# Substitutions in a minibinder against a bacterial DUF2190 family protein

Target, DUF2190 family protein: MAKNQRYSNALHISVTAPRDVLSGEPVQVGQINGVAQTSAKSGEKVTIWLDASWDIEVTGALATEGLPVYITSAGKLDASATGNKPWGVALSTKTAAAAPAEVVPLGYATPAAPAA

Starting binder: GHRRALLSFRGLMYLGDMPYVLEFPADERGLRMMLRLYRVFARVARNNPEFREQNREFLEQMRERMREYLRQ

Structure prediction before any mutation:
Amino acid sequence: MAKNQRYSNALHISVTAPRDVLSGEPVQVGQINGVAQTSAKSGEKVTIWLDASWDIEVTGALATEGLPVYITSAGKLDASATGNKPWGVALSTKTAAAAPAEVVPLGYATPAAPAA
Amino acid sequence: GHRRALLSFRGLMYLGDMPYVLEFPADERGLRMMLRLYRVFARVARNNPEFREQNREFLEQMRERMREYLRQ
């Protein structure tokens, strides 16, 4: 039983793991943002959840609910957009110290630049 | 047959300063994703006026799309 799951609306898909991942880690593959259900090595298929909320460590402060959460190239969640890609939304607050936060993956999301 | 993701709902959503184009499959899976994200964003909008104002139009478009599906 996954202890870090908050909501139980089953929506999950199988993707090719972009790196070695452990169960419960955030994953981004192209336009898909989710949480790994199982562990997998890079190149293997892994089931990821596009739904529910999860308790996952986030670096940086989250002063209010609803702030963006980004994923680093190393597959870690960060409150800073700098050098990172958008992954989800925080549903809880925390101080700057590294600690878990309640997060929700965006599922399908494509970063878009405003028209110049 | 094959399944196509019908991109019948696209819009710019803002998280912080970064715009996103969200695309949802035009089927039951896409509806469930829209419903889930709408509930999350509605919770955020209650607690974050800046998010609510920045995304008012996007959230209303999501709501209208879900209402159209439910009418069918």

All structures and outcomes here were predicted by a model rather than measured, and real binding may differ.

1. The P19V/R32M/R39Q change seemed to do nothing for predicted binding. It replaced a proline in the binder's second strand and removed two positive charges from its first helix. Neither the starting design nor the variant could be placed reliably on the target, and the starting design remained the parent.

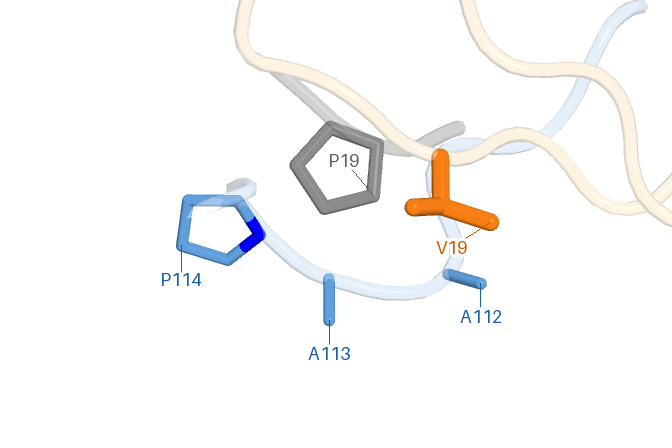
P19V near target A112, A113 and P114, with the old side chain in gray, the new one in orange and target residues in blue. These views use one predicted model apiece and draw its polar contacts as dashes; some don't hold up in repeat predictions, and the text doesn't count them.

2. The V21Y variant was predicted to be about as good a binder as the parent. The new tyrosine, in strand 2, lay against target A112 and formed a backbone hydrogen bond with target T110. Such a bond needs no particular side chain, which may be why the ring brought no advantage. The substitution was not kept.

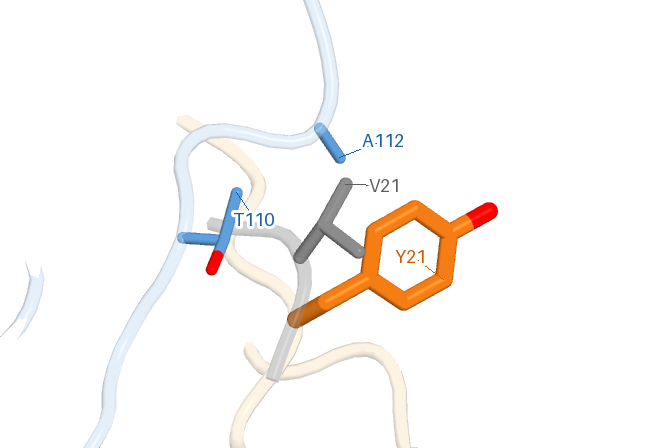
V21Y with target T110 and A112.

3. With Y20K/M33F/R43H included, the binder was expected to underperform the parent. This put a charge on strand 2, and rings in place of two flexible side chains on helix 1. Like the parent, the variant had no dependable docked position, so contacts could not explain the decline.

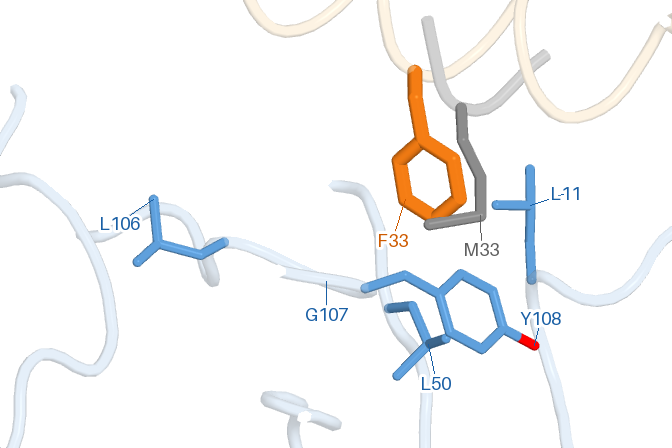
M33F with target L11, L50 and Y108.

4. Once Y20M/N47R was in the sequence, predicted affinity was far higher, and this variant became the parent. The binder now had a defined position: M20 on strand 2 nestled among target P86, A109, T110 and P111, while R47 on helix 1 formed a salt bridge with target E65. Flexible methionine plausibly fitted this largely nonpolar patch better than a rigid tyrosine ring, and arginine offered reach and a charge that asparagine lacked. The trial did not separate the two contributions.

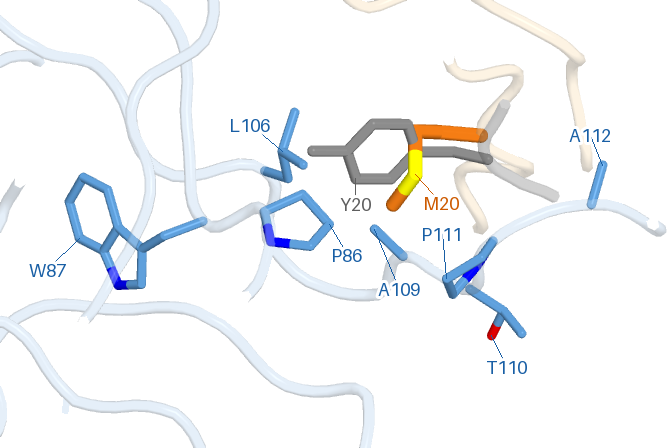
Y20M with target P86, A109, T110 and P111.

5. The modeled complex suggested that M18Y/V21W/P25S greatly loosened binding relative to the parent. Binder Y18 kept the methionine's contact with target P86 and added Y70, while W21 kept the backbone bond to target T110 and touched A112. In the following binder loop, serine lost the packing that P25 had made against target Y108. Losing this contact and the proline's rigidity may have mattered, although the two bulkier residues could also have been responsible.

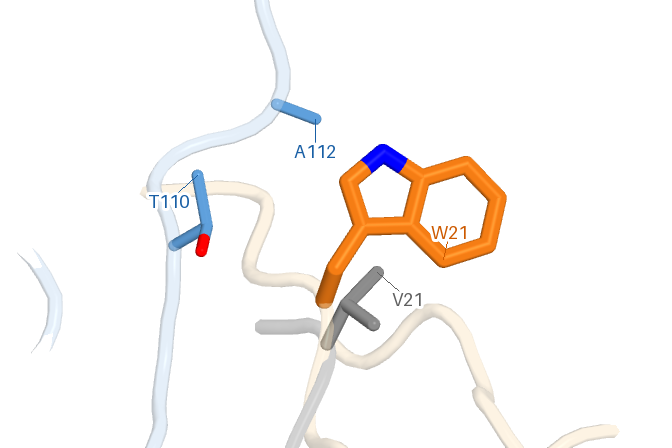
V21W with target T110 and A112.

6. The L15F/E23D change seemed to hurt predicted binding badly. On strand 1, L15 had packed against target P68 and L106, whereas phenylalanine met P68 and V89. Binder D23 preserved the backbone bond to target Y108. Along helix 1, F41 lost target V89, while R36, V40 and R43 gained packing on target D51, V104 and L91, respectively. The larger ring may have displaced F41 and disturbed the fit, but the shorter acid at position 23 could not be excluded as a cause.

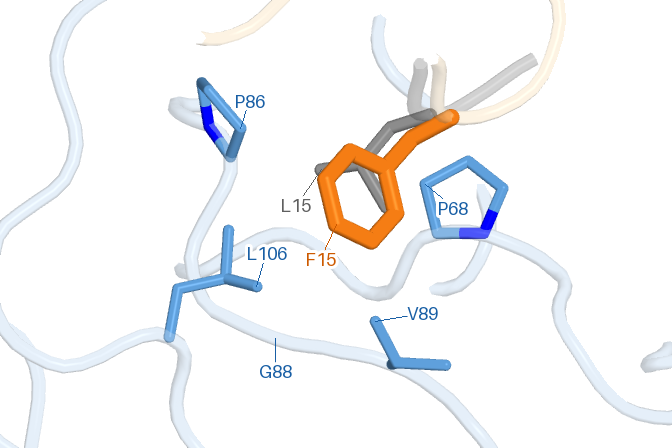
L15F with target P68, V89 and L106.

7. The R36Q/V44R variant was predicted to be a far worse binder than the parent, and it could not be placed with confidence. Binder R36 had formed a salt bridge with target D51, and had also lain against target N9 and hydrogen-bonded to its backbone. Binder V44 had only grazed target E65, G66 and L91. Neutral glutamine could not replace the salt bridge, and arginine may have been too large for position 44.

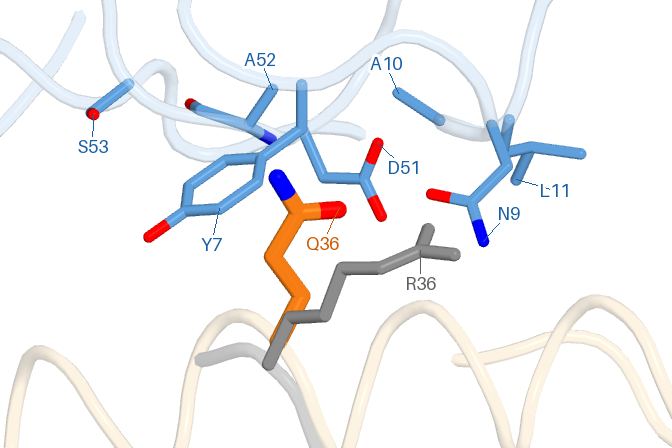
R36Q, laid onto the parent's pose, with target N9 and D51.

8. With L12I/M20V/M33A included, the binder was expected to fall far short of the parent, and its docking became uncertain. Binder L12 had only brushed target A112, but M20 had filled the patch between target P86 and P111, and M33 had rested on target L50 and D51. Shortening both methionines probably left nonpolar surface uncovered, though no substitution was tested alone.

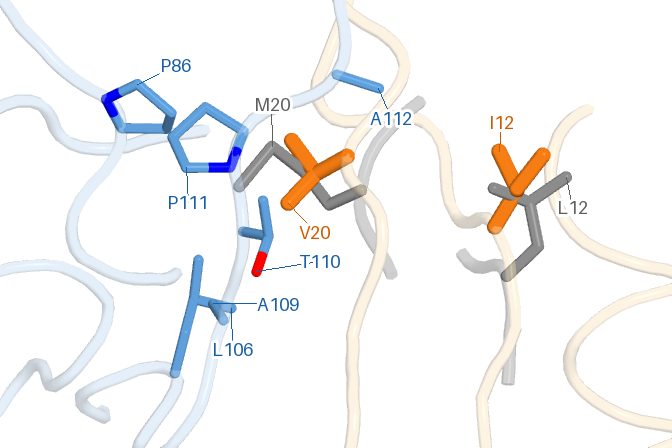
M20V and L12I with target P86, A109, P111 and A112.

9. Once L12V alone was in the sequence, predicted affinity was far lower. The slight contact of binder L12 with target A112 disappeared, and the binder shifted. Its P19 lost both packing and a backbone bond to target A112, and its M20 lost target A109, although R36 gained a hydrogen bond to the backbone of target A52. Leucine on strand 1 may therefore have served mainly to hold the neighboring strand in position.

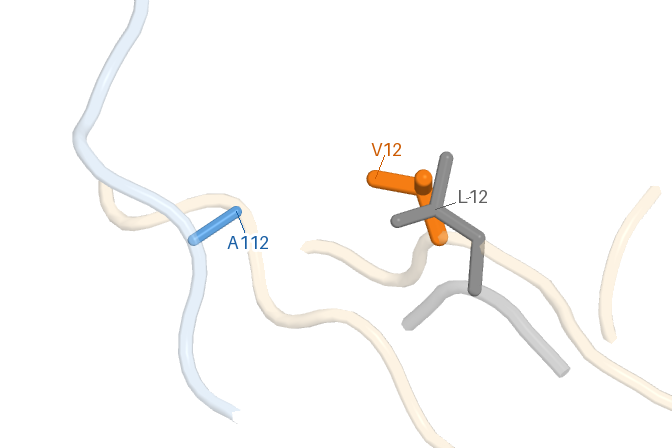
L12V with target A112.

10. Modeling suggested that P25V/R43M loosened binding sharply, leaving no reliable arrangement of the complex. In the parent, P25 had lain against target Y108, and R43 had formed a salt bridge with target E102 and a hydrogen bond to the backbone of target L91. Methionine could supply neither polar interaction. As in trial 5, replacing P25 accompanied a large decline, but its own share was unknown.

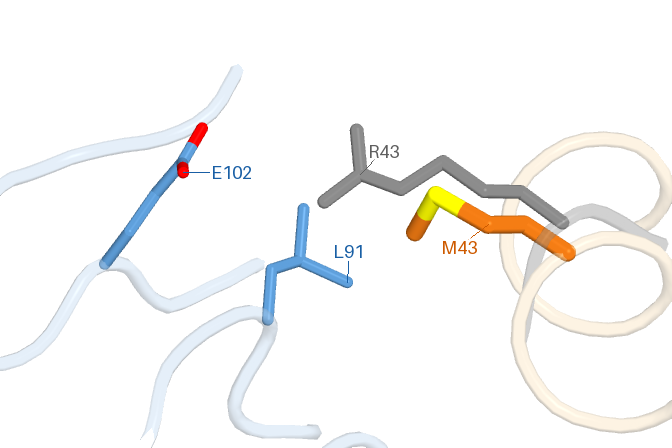
R43M with target L91 and E102.

11. The R36K/R43P change seemed to hurt severely in the prediction, which no longer settled on a binding position. Lysine kept the charge at binder position 36 but lacked the broad guanidinium group of the arginine that had engaged target D51 and N9. Proline removed the partner for target E102 and, having no backbone NH, probably distorted helix 1 as well. Whether lysine alone would have been tolerated remained open.

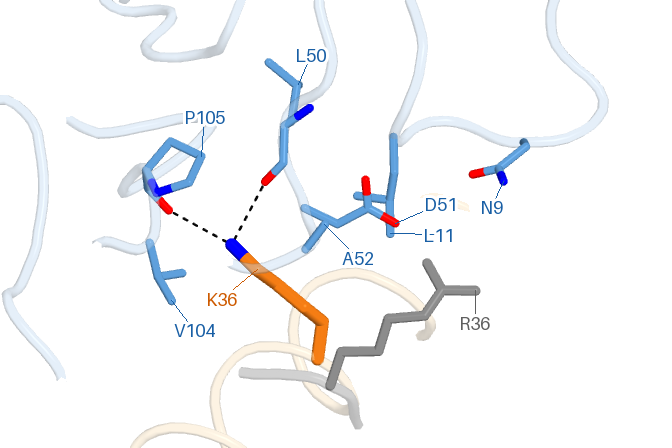
R36K with target N9 and D51.

12. The M13V/L37K/F41Y variant was predicted to be a better binder than the parent and replaced it. Binder L37 had scarcely reached target V104, whereas K37 hydrogen-bonded to the backbone of target L50 and P105. Binder V13 gave up the methionine's faint contacts with target V89 and L106, and Y41 packed against target V89 as phenylalanine had. Lysine's long chain and terminal amine suited those backbone carbonyls, making it a plausible but unproven source of the gain.

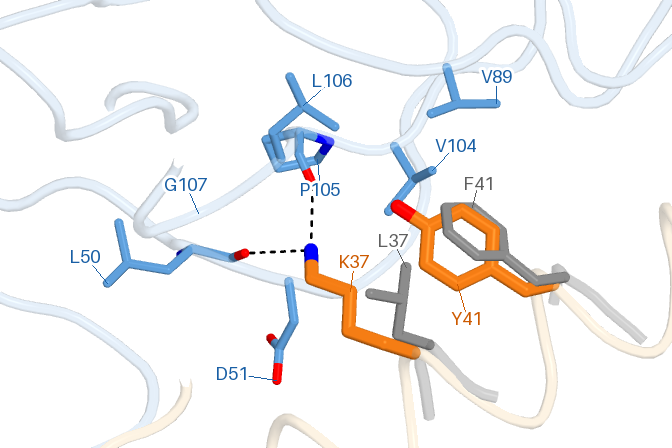
L37K and F41Y with target L50, V89, V104 and P105.

13. With Y41F included, the binder was expected to outbind the parent, and this reversal was carried forward. The restored phenylalanine touched target V89 only lightly, but binder M18 gained packing on target P68, and K37 on target V104 and L106. Removing the hydroxyl apparently let the surrounding interface settle more closely. The result also implied that the gain in trial 12 had come from M13V, L37K or both.

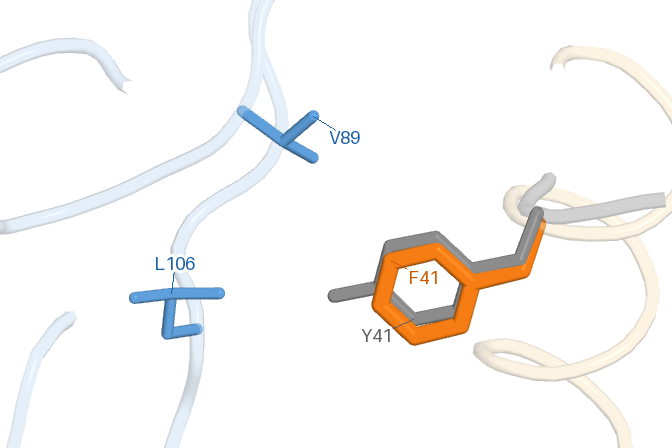
Y41F with target V89 and L106.

14. Once M18I/R43Y was in the sequence, computed affinity was lower. Binder I18 retained target Y70 and P86 but no longer reached P68. Binder Y43 merely skimmed target E65, giving up the arginine's salt bridge with target E102 and its packing on L91. Binder M20, K37 and V44 also lost contact with target L106, V104 and E65, respectively. Both the shorter reach on the strand and the missing charge on the helix could have contributed.

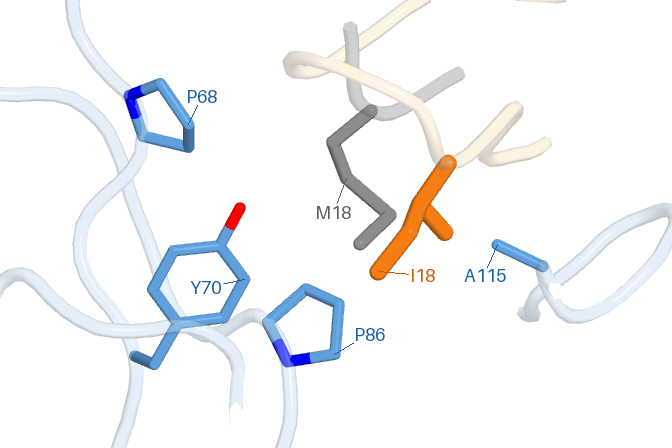
M18I with target P68, Y70 and P86.

15. The model suggested that M33V/V44H greatly weakened binding, and it gave no trustworthy placement. In the parent, M33 had spanned target L11, L50 and Y108, while V44 sat against target E65 and G66. Valine was probably too short for the first site, and histidine may have crowded the second. This agreed with trials 7 and 8, although neither position was ever changed alone.

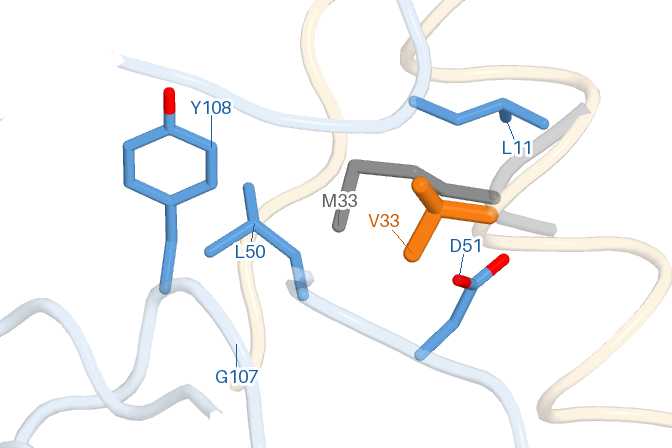
M33V with target L11, L50 and Y108.

16. The M20Y change seemed to hurt predicted binding greatly. Restoring the original tyrosine kept contact with target P86 and P111 but lost L106, A109 and T110. Binder M18 also came away from target P68 and Y70, and K37 from target V104. New contacts from binder M33 to target G107 and from R36 to the backbone of target S8 did not compensate. This single substitution showed that M20 mattered in its own right, probably because it could bend into a space that the ring could not.

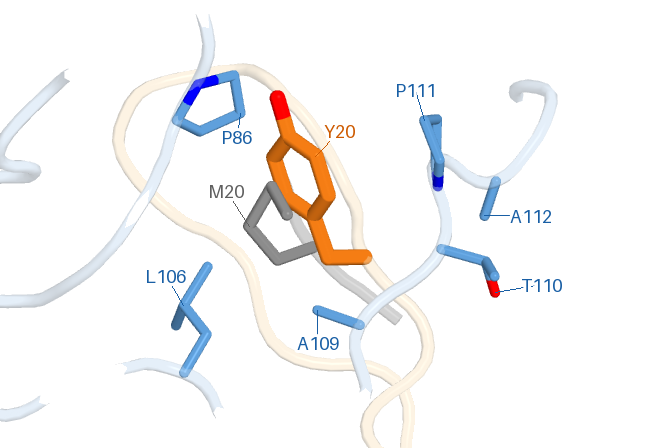
M20Y with target P86, L106, A109, T110 and P111.

The best design came from trial 13. It carried M13V/Y20M/L37K/N47R and was predicted to bind far better than the starting design, with a confidently modeled interface.

Final binder: GHRRALLSFRGLVYLGDMPMVLEFPADERGLRMMLRKYRVFARVARRNPEFREQNREFLEQMRERMREYLRQ

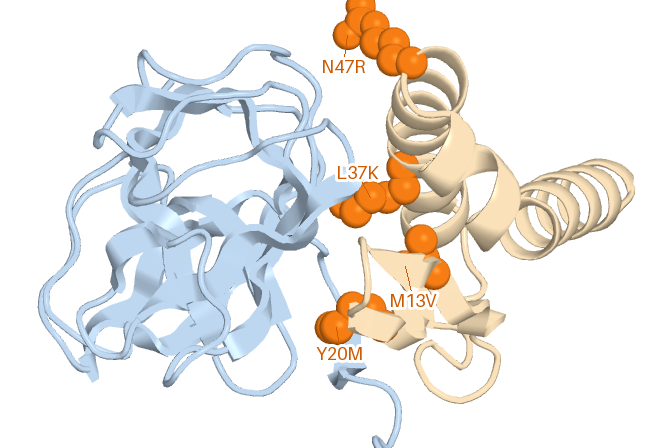
The final complex, with the target in pale blue, the binder in pale orange and the side chains that differ from the start as orange spheres.

The predictions favored a binder whose second strand paired with the target backbone, through binder P19, V21 and E23 to target A112, T110 and Y108. Around this pairing they favored nonpolar side chains of moderate size. The clearest case was methionine at position 20, against target P86, L106 and A109 to P111. Binder L15, M18, L22 and P25 extended the packing, and L12 mattered despite little direct contact.

On helix 1, the favored design had a long nonpolar residue at 33, a lysine at 37 reaching the backbone of target L50 and P105, and compact valines at 40 and 44. Its arginines at 36, 43 and 47 paired with target D51, E102 and E65. Single substitutions argued against tyrosine at 20 or 41 and valine at 12. Combined substitutions argued, less directly, against replacing P25, R36 or R43, shortening M33, or adding bulk at 15 or 44.